The starting design was a 72-residue minibinder that rested its first and third helices against a largely helical face of its target, an HPt domain-containing protein from Steroidobacteraceae.

Target sequence: MYPILTRDCHHLHMSHSADAPSDSPAVLDPCMFQDLLESLVAPVAVAAIYQKFLDNAATFIRELASQDDAARVETMHTLKGSAAMLGANRLSALAAKLQSQLHGSIVQVDQAARELEVELAKFREAAAERLLSAGVTLGP

Starting binder: SSSSSSRRKKRKILRIFLKVIEEMEENADDNEDAEERREAILEEAWEEIREVVEDDDELADRAKNFFKMFFT

This is the structural model for those sequences.
Amino acid sequence: MYPILTRDCHHLHMSHSADAPSDSPAVLDPCMFQDLLESLVAPVAVAAIYQKFLDNAATFIRELASQDDAARVETMHTLKGSAAMLGANRLSALAAKLQSQLHGSIVQVDQAARELEVELAKFREAAAERLLSAGVTLGP
Amino acid sequence: SSSSSSRRKKRKILRIFLKVIEEMEENADDNEDAEERREAILEEAWEEIREVVEDDDELADRAKNFFKMFFT
């Protein structure tokens, strides 16, 4: 069953090859999510990891305004790597882009935080939807 | 394939991470003995993670950033 579901993870909403969806990263990597469900014993354990990531990432984003440029680079690097671990590939790519912009010039930090908040919210919604399908509710 | 192997390694790392969360919560008291135990928990976890990542420096960096997100 799960090998068939792995294919379903790739196709149900992103099967539009003509729009080049294979080149666009998903908000949440569905194969990574399914692998976590199978690996972590119970959906509540998956939800706990996702919840803690979401809460801490939101804190890191809020702290950007009070950081100097070196700390902002480290924050972006931490967001990039940690998001990649959970299959938040769009959020990871955005963090990498913003990190590169900080290296090259002064970036509007408020705009960067808003972009990150939008992508984090999209990831939260995608994760909440899949966890709910598995019988678990994410906290606020 | 390499993407399948990478996902298996990520799963192992996240399983180690979940164990660390549980152990850290069991040792959350604000005293020197609990702090020493938390440090030992993290050191042991990193030894396990190094065995999982082997020579994959990119995965090792991502795992380090993941732990940094939660434990700093």

All structures and binding changes described here were predicted by computation, not measured.

On the binder's first helix, Arg7 and Arg11 formed salt bridges with target Asp35, while Leu14 sat against the target's Leu36, Met85 and Leu86. On the third helix, Phe66 lay against target Ser82, Met85 and Leu86, and Met69 reached in among target residues including Phe53, Phe60 and Leu79. Each mutant was made from, and compared with, the best design so far, called the incumbent. Swaps always refer to binder positions.

## Mutant 1

With p.Arg11Leu/p.Phe17Ala, computed binding went up sharply. Arg11 had paired with target Asp35 and hydrogen-bonded to Ser39. Leucine gave up those bonds and lay against target Met32, Asp35 and Leu36, suggesting that this patch rewarded nonpolar contact. Position 17, also on the first helix, had no lasting target contact before or after, but the swaps were not tested separately, so neither could take sole credit. Both were carried forward.

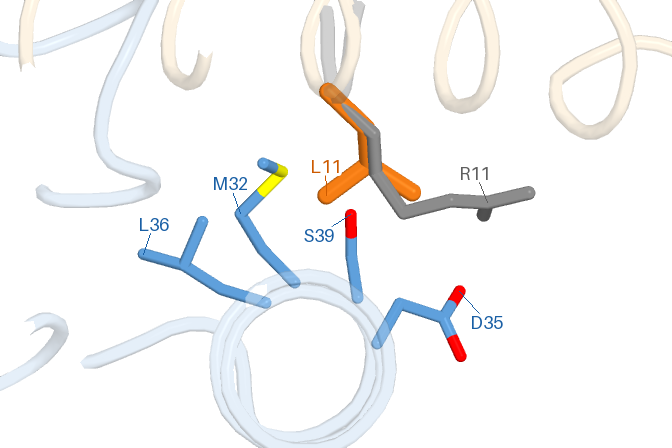
The p.Arg11Leu swap, with the old side chain gray, the new one orange, and target Met32, Asp35, Leu36 and Ser39 blue. The close-ups each come from a single predicted structure, whose polar contacts are dashed; the text goes by what most predictions agree on, which may be fewer bonds.

## Mutant 2

The pair p.Arg15Lys/p.Phe70Thr came out about level by the score, and the incumbent stayed. Lys15 only grazed target Ser39 and Leu40, which arginine had engaged. On the third helix, Thr70 lost the ring's contacts with target Ile49 and Phe53, kept Lys52 and added a backbone hydrogen bond to Asn56. New contacts from binder Leu11 and Leu14 may have offset the losses.

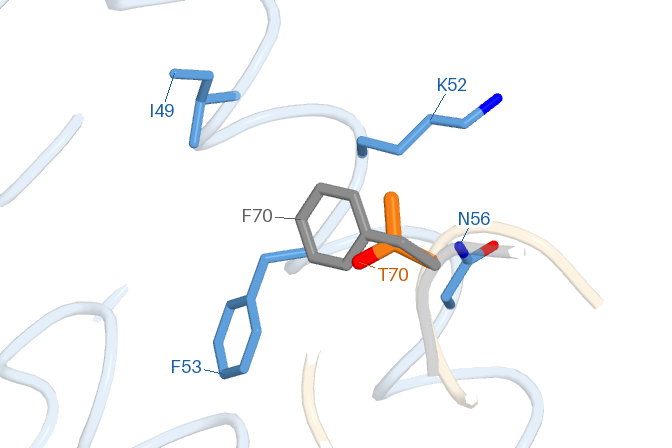
The p.Phe70Thr swap beside target Ile49, Lys52, Phe53 and Asn56.

## Mutant 3

After p.Leu11Asn/p.Phe66Tyr, the modelled interface deteriorated, and the pair was dropped. Asn11 hydrogen-bonded to the backbone of target Asp35 but lost Met32. Tyr66 kept phenylalanine's contacts and added target Leu86, while binder Phe70 lost target Ile49. Both swaps put polar groups near greasy side chains, where shedding water may have been costly, and either could have been responsible.

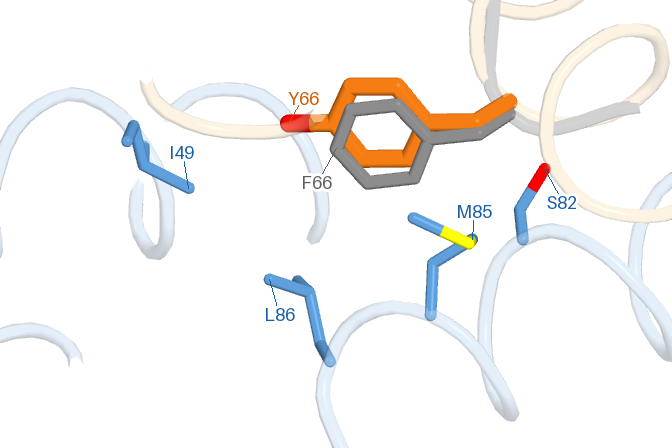
The p.Phe66Tyr swap with target Ile49, Ser82, Met85 and Leu86.

## Mutant 4

The mutant p.Arg15Asn/p.Leu18Glu was superior by the score and became the incumbent. Asn15 preserved the hydrogen bond to target Ser39 and the contact with Leu40. Glu18 touched target Leu40, Ala45 and Ile49, just as leucine had, and farther along the first helix binder Ile21 gained target Ile49. Such similar contacts did not readily explain the gain.

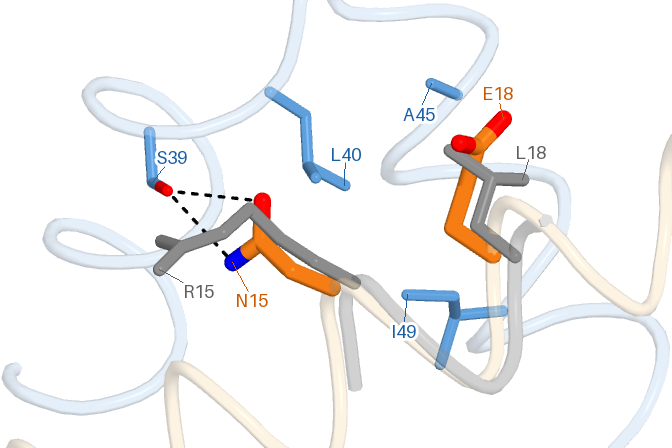
The p.Arg15Asn/p.Leu18Glu swaps near target Ser39, Leu40, Ala45 and Ile49.

## Mutant 5

With p.Leu11Phe/p.Leu14Tyr, computed binding went down, so both leucines stayed. Phe11 traded target Leu36 for Glu38. Tyr14 hydrogen-bonded to the backbone of target Met85 but lost Met32 and Leu86, and binder Lys10 let go of target Ala84 and Met85. One or both rings were probably too bulky to sit as the leucines had.

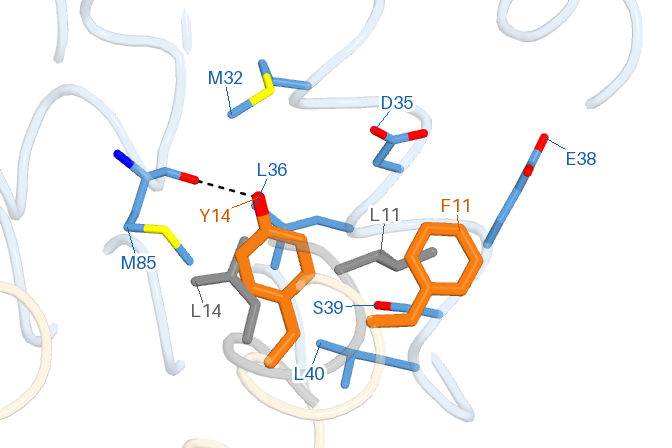
The p.Leu11Phe/p.Leu14Tyr swaps among target Met32, Asp35, Leu36, Glu38, Ser39 and Met85.

## Mutant 6

The single swap p.Phe66Ile improved the modelled interface and was kept. Isoleucine still touched target Ser82 but lost the backbone hydrogen bond to it and the contact with Met85. Elsewhere, binder Leu14 picked up target Met85 and binder Asp61 settled against target His77, although binder Lys10 and Glu18 lost contacts. The gain belonged to this swap alone, perhaps because a smaller aliphatic side chain let the helices seat better.

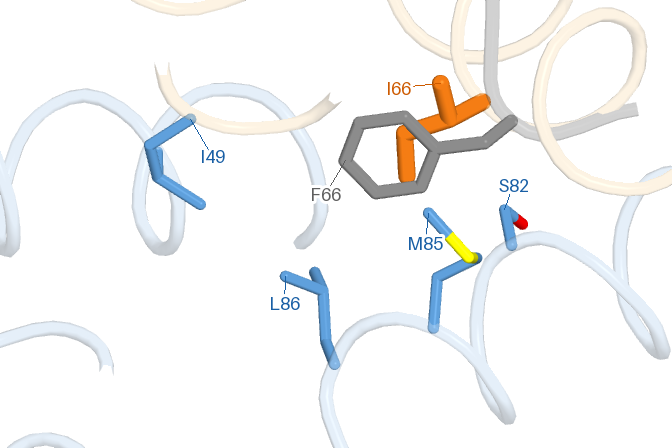
The p.Phe66Ile swap facing target Ile49, Ser82, Met85 and Leu86.

## Mutant 7

Next, p.Met69Val left computed binding essentially unchanged and was not adopted. Valine retained target Phe53, Asn56 and Ser82, including the backbone hydrogen bond to Asn56, but no longer reached Ala57, Phe60, Thr78 or Leu79. Contacts gained elsewhere may have compensated, or methionine's reach mattered less than it appeared to.

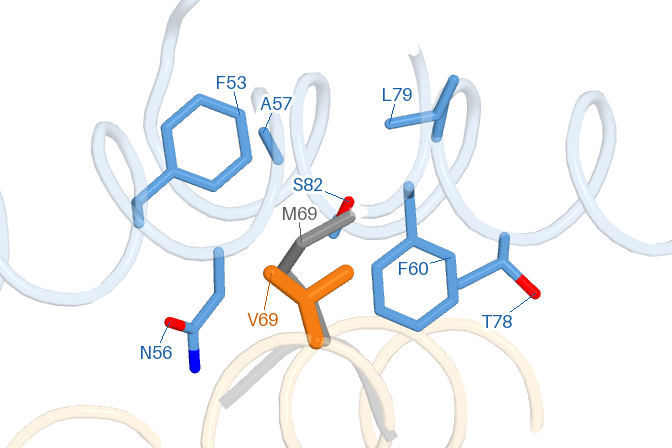
The p.Met69Val swap amid target Phe53, Asn56, Phe60, Leu79 and Ser82.

## Mutant 8

The combination p.Leu14Ala/p.Ala63Ser was far inferior by the score and was discarded. The binder could not be placed reliably, so its new contacts were unknown. Leu14 had nestled against target Leu36, Met85 and Leu86, whereas binder Ala63 had no consistent partner on the target. A gap left by trimming leucine to a methyl group seemed the likelier cause, though serine could have unsettled the third helix.

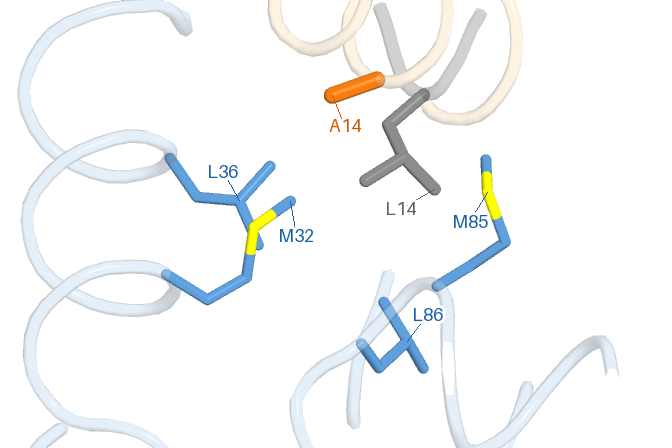
The p.Leu14Ala swap overlaid on the incumbent's pose, with target Met32, Leu36, Met85 and Leu86.

## Mutant 9

With p.Leu14Met/p.Phe70Gly, the modelled interface deteriorated severely, and neither swap was kept. No dependable binding geometry emerged. Glycine removed the ring that had covered target Ile49, Lys52 and Phe53, and it tends to loosen helices. Methionine kept position 14 hydrophobic but changed its shape. Since mutant 2 had tolerated threonine at 70, ring loss alone seemed an incomplete explanation.

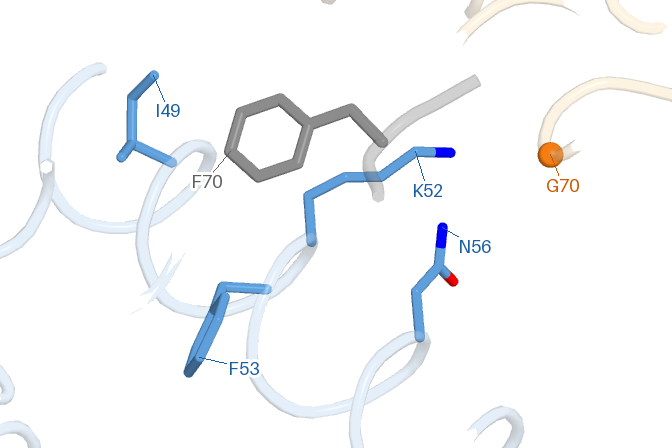
The p.Phe70Gly swap laid onto the incumbent's pose, with target Ile49, Lys52, Phe53 and Asn56.

## Mutant 10

Under p.Lys10Arg, computed binding held steady, and lysine was retained. Arginine kept this first-helix position against target Met85 and added Met32, which binder Arg7 lost. With the charge conserved, this looked like a redistribution of similar contacts.

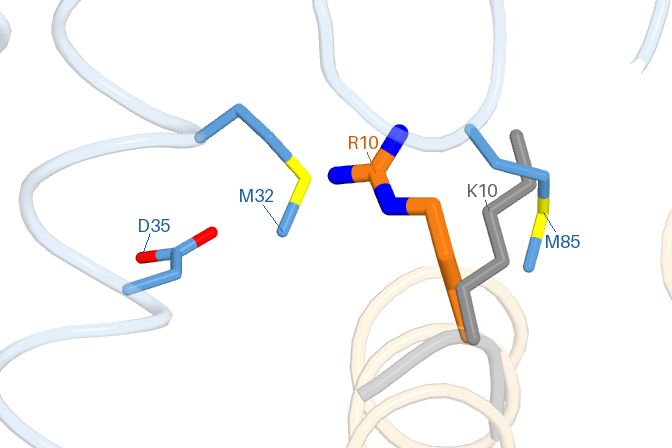
The p.Lys10Arg swap alongside target Met32, Asp35 and Met85.

## Mutant 11

The mutant p.Arg7Val/p.Ile66Leu roughly tied with the incumbent by the score and did not replace it. Arg7 had hydrogen-bonded to the backbone of target Cys31, touched Met32 and formed a salt bridge with Asp35, whereas valine merely brushed Asp35. Leu66 kept target Ser82 and added Met85. The salt bridge may have been worth little, as is common where water competes for the charges.

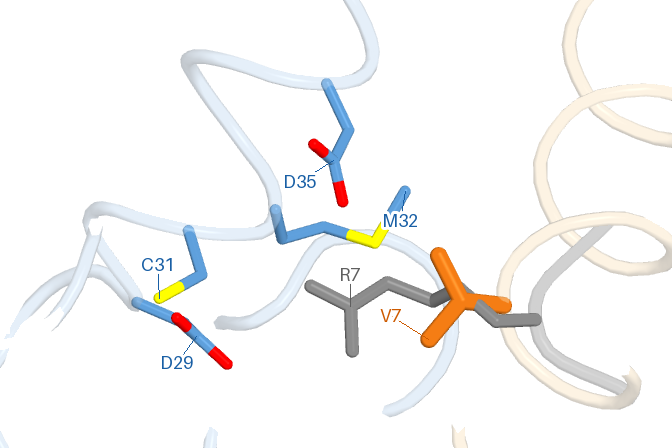
The p.Arg7Val swap near target Asp29, Cys31, Met32 and Asp35.

## Mutant 12

The swap p.Asn15Gln left the modelled interface about as good as before and was set aside. The longer amide kept target Leu40 and added a hydrogen bond to the backbone of Ser39. That bond plausibly just replaced one with water.

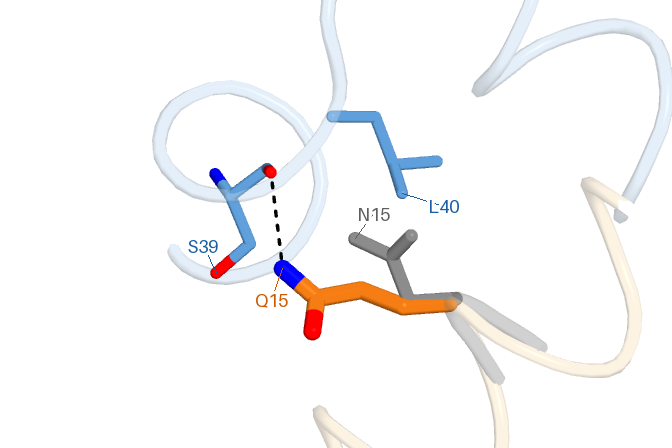
The p.Asn15Gln swap next to target Ser39 and Leu40.

## Mutant 13

With p.Asn65Ser, computed binding hardly moved, and the incumbent remained. Serine lay against target Thr78 and Gly81 as asparagine had, so either small polar residue appeared adequate at this third-helix position.

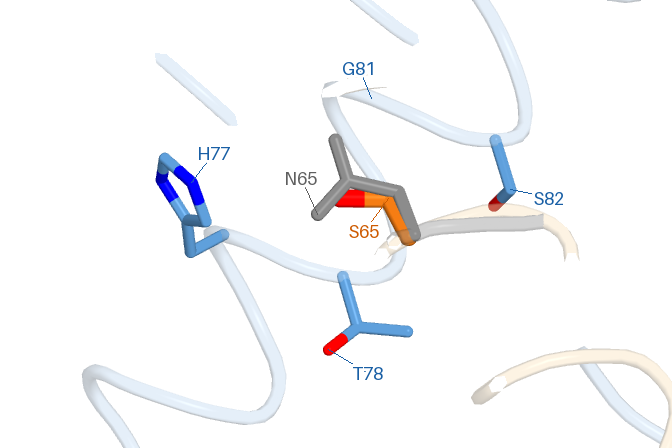
The p.Asn65Ser swap with target His77, Thr78, Gly81 and Ser82.

## Mutant 14

The pair p.Leu14Arg/p.Ile21Gly sent computed binding steeply down and was rejected. The model gave no trustworthy placement. In the incumbent's pose, arginine would have brought a charge among target Leu36, Met85 and Leu86, while glycine would have removed the side chain touching target Ile49 and Lys52. Either could have undone the first helix's fit.

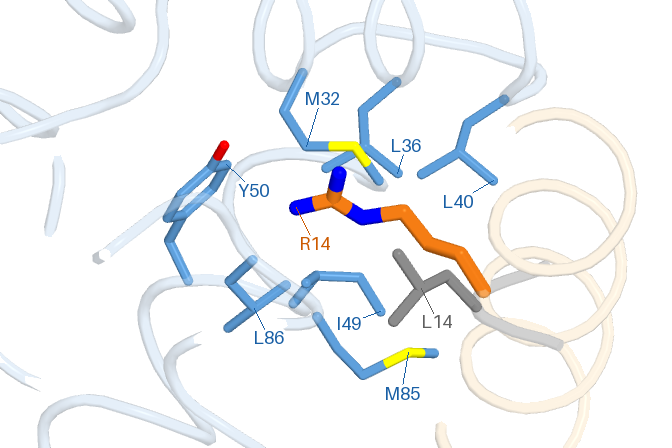
The p.Leu14Arg swap superimposed on the incumbent's pose, with target Met32, Leu36, Leu40, Ile49, Tyr50, Met85 and Leu86.

## Mutant 15

For p.Arg7Val/p.Asp61Glu, the result was about even by the score, so the incumbent stood. Val7 again only skimmed target Asp35, and Glu61 reproduced aspartate's hydrogen bond and contact with target His77. This strengthened the inference that binder Arg7 was dispensable.

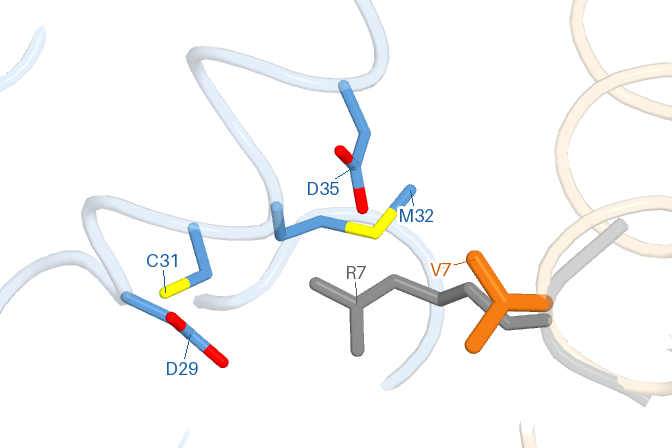
The p.Arg7Val swap beside target Asp29, Cys31, Met32 and Asp35.

## Mutant 16

After p.Arg7Gln/p.Leu14Ala, the modelled interface deteriorated greatly, and the swaps were dropped. The pose was too uncertain for contacts to be read. Because replacing Arg7 with valine had been tolerated, suspicion fell mainly on the loss of Leu14 from target Leu36, Met85 and Leu86, as in mutant 8.

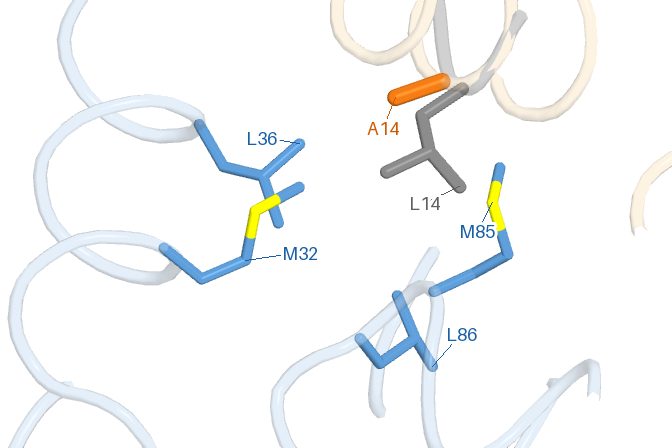
The p.Leu14Ala swap placed on the incumbent's pose, against target Met32, Leu36, Met85 and Leu86.

## The resulting design

Mutant 6 was the best overall and far superior to the start by the score. It carried p.Arg11Leu/p.Arg15Asn/p.Phe17Ala/p.Leu18Glu/p.Phe66Ile, and its interface was predicted with confidence.

Final binder: SSSSSSRRKKLKILNIAEKVIEEMEENADDNEDAEERREAILEEAWEEIREVVEDDDELADRAKNIFKMFFT

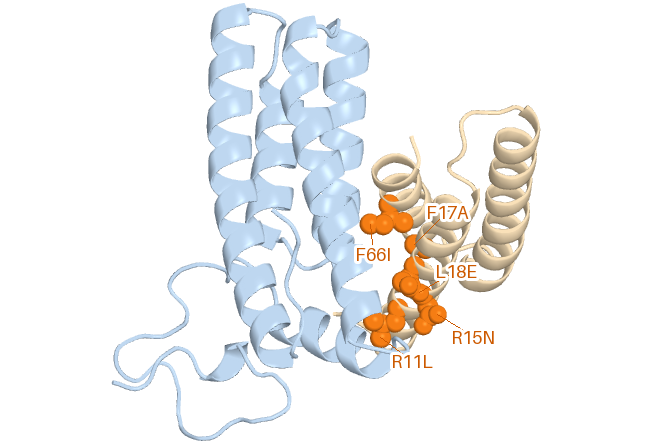
The whole final complex, with the target pale blue, the binder pale orange and side chains that differ from the start as orange spheres.

The predictions favored medium-sized aliphatic side chains facing the target surface around Leu36, Ser82, Met85 and Leu86: leucine at binder positions 11 and 14, and isoleucine over phenylalanine at 66, where leucine also seemed acceptable. Leu14 looked like the main anchor, since every mutant that replaced it fared worse, although it was never changed alone.

Binder Ile21, Met69 and Phe70 extended the nonpolar contact across target Ile49, Lys52 and Phe53, though valine at 69 and threonine at 70 were tolerated. Asn15 and Glu18 were favored as a pair. Positions 10, 15, 61 and 65 accepted similar polar or charged residues, and position 7 did not appear to need its salt bridge.

The disfavored mutants, each carrying paired swaps, had alanine, arginine, tyrosine or even methionine at 14, asparagine or phenylalanine at 11, tyrosine at 66, or glycine at 21 or 70. Overall, the predictions favored preserving a snug hydrophobic fit over adding hydrogen bonds or salt bridges around it.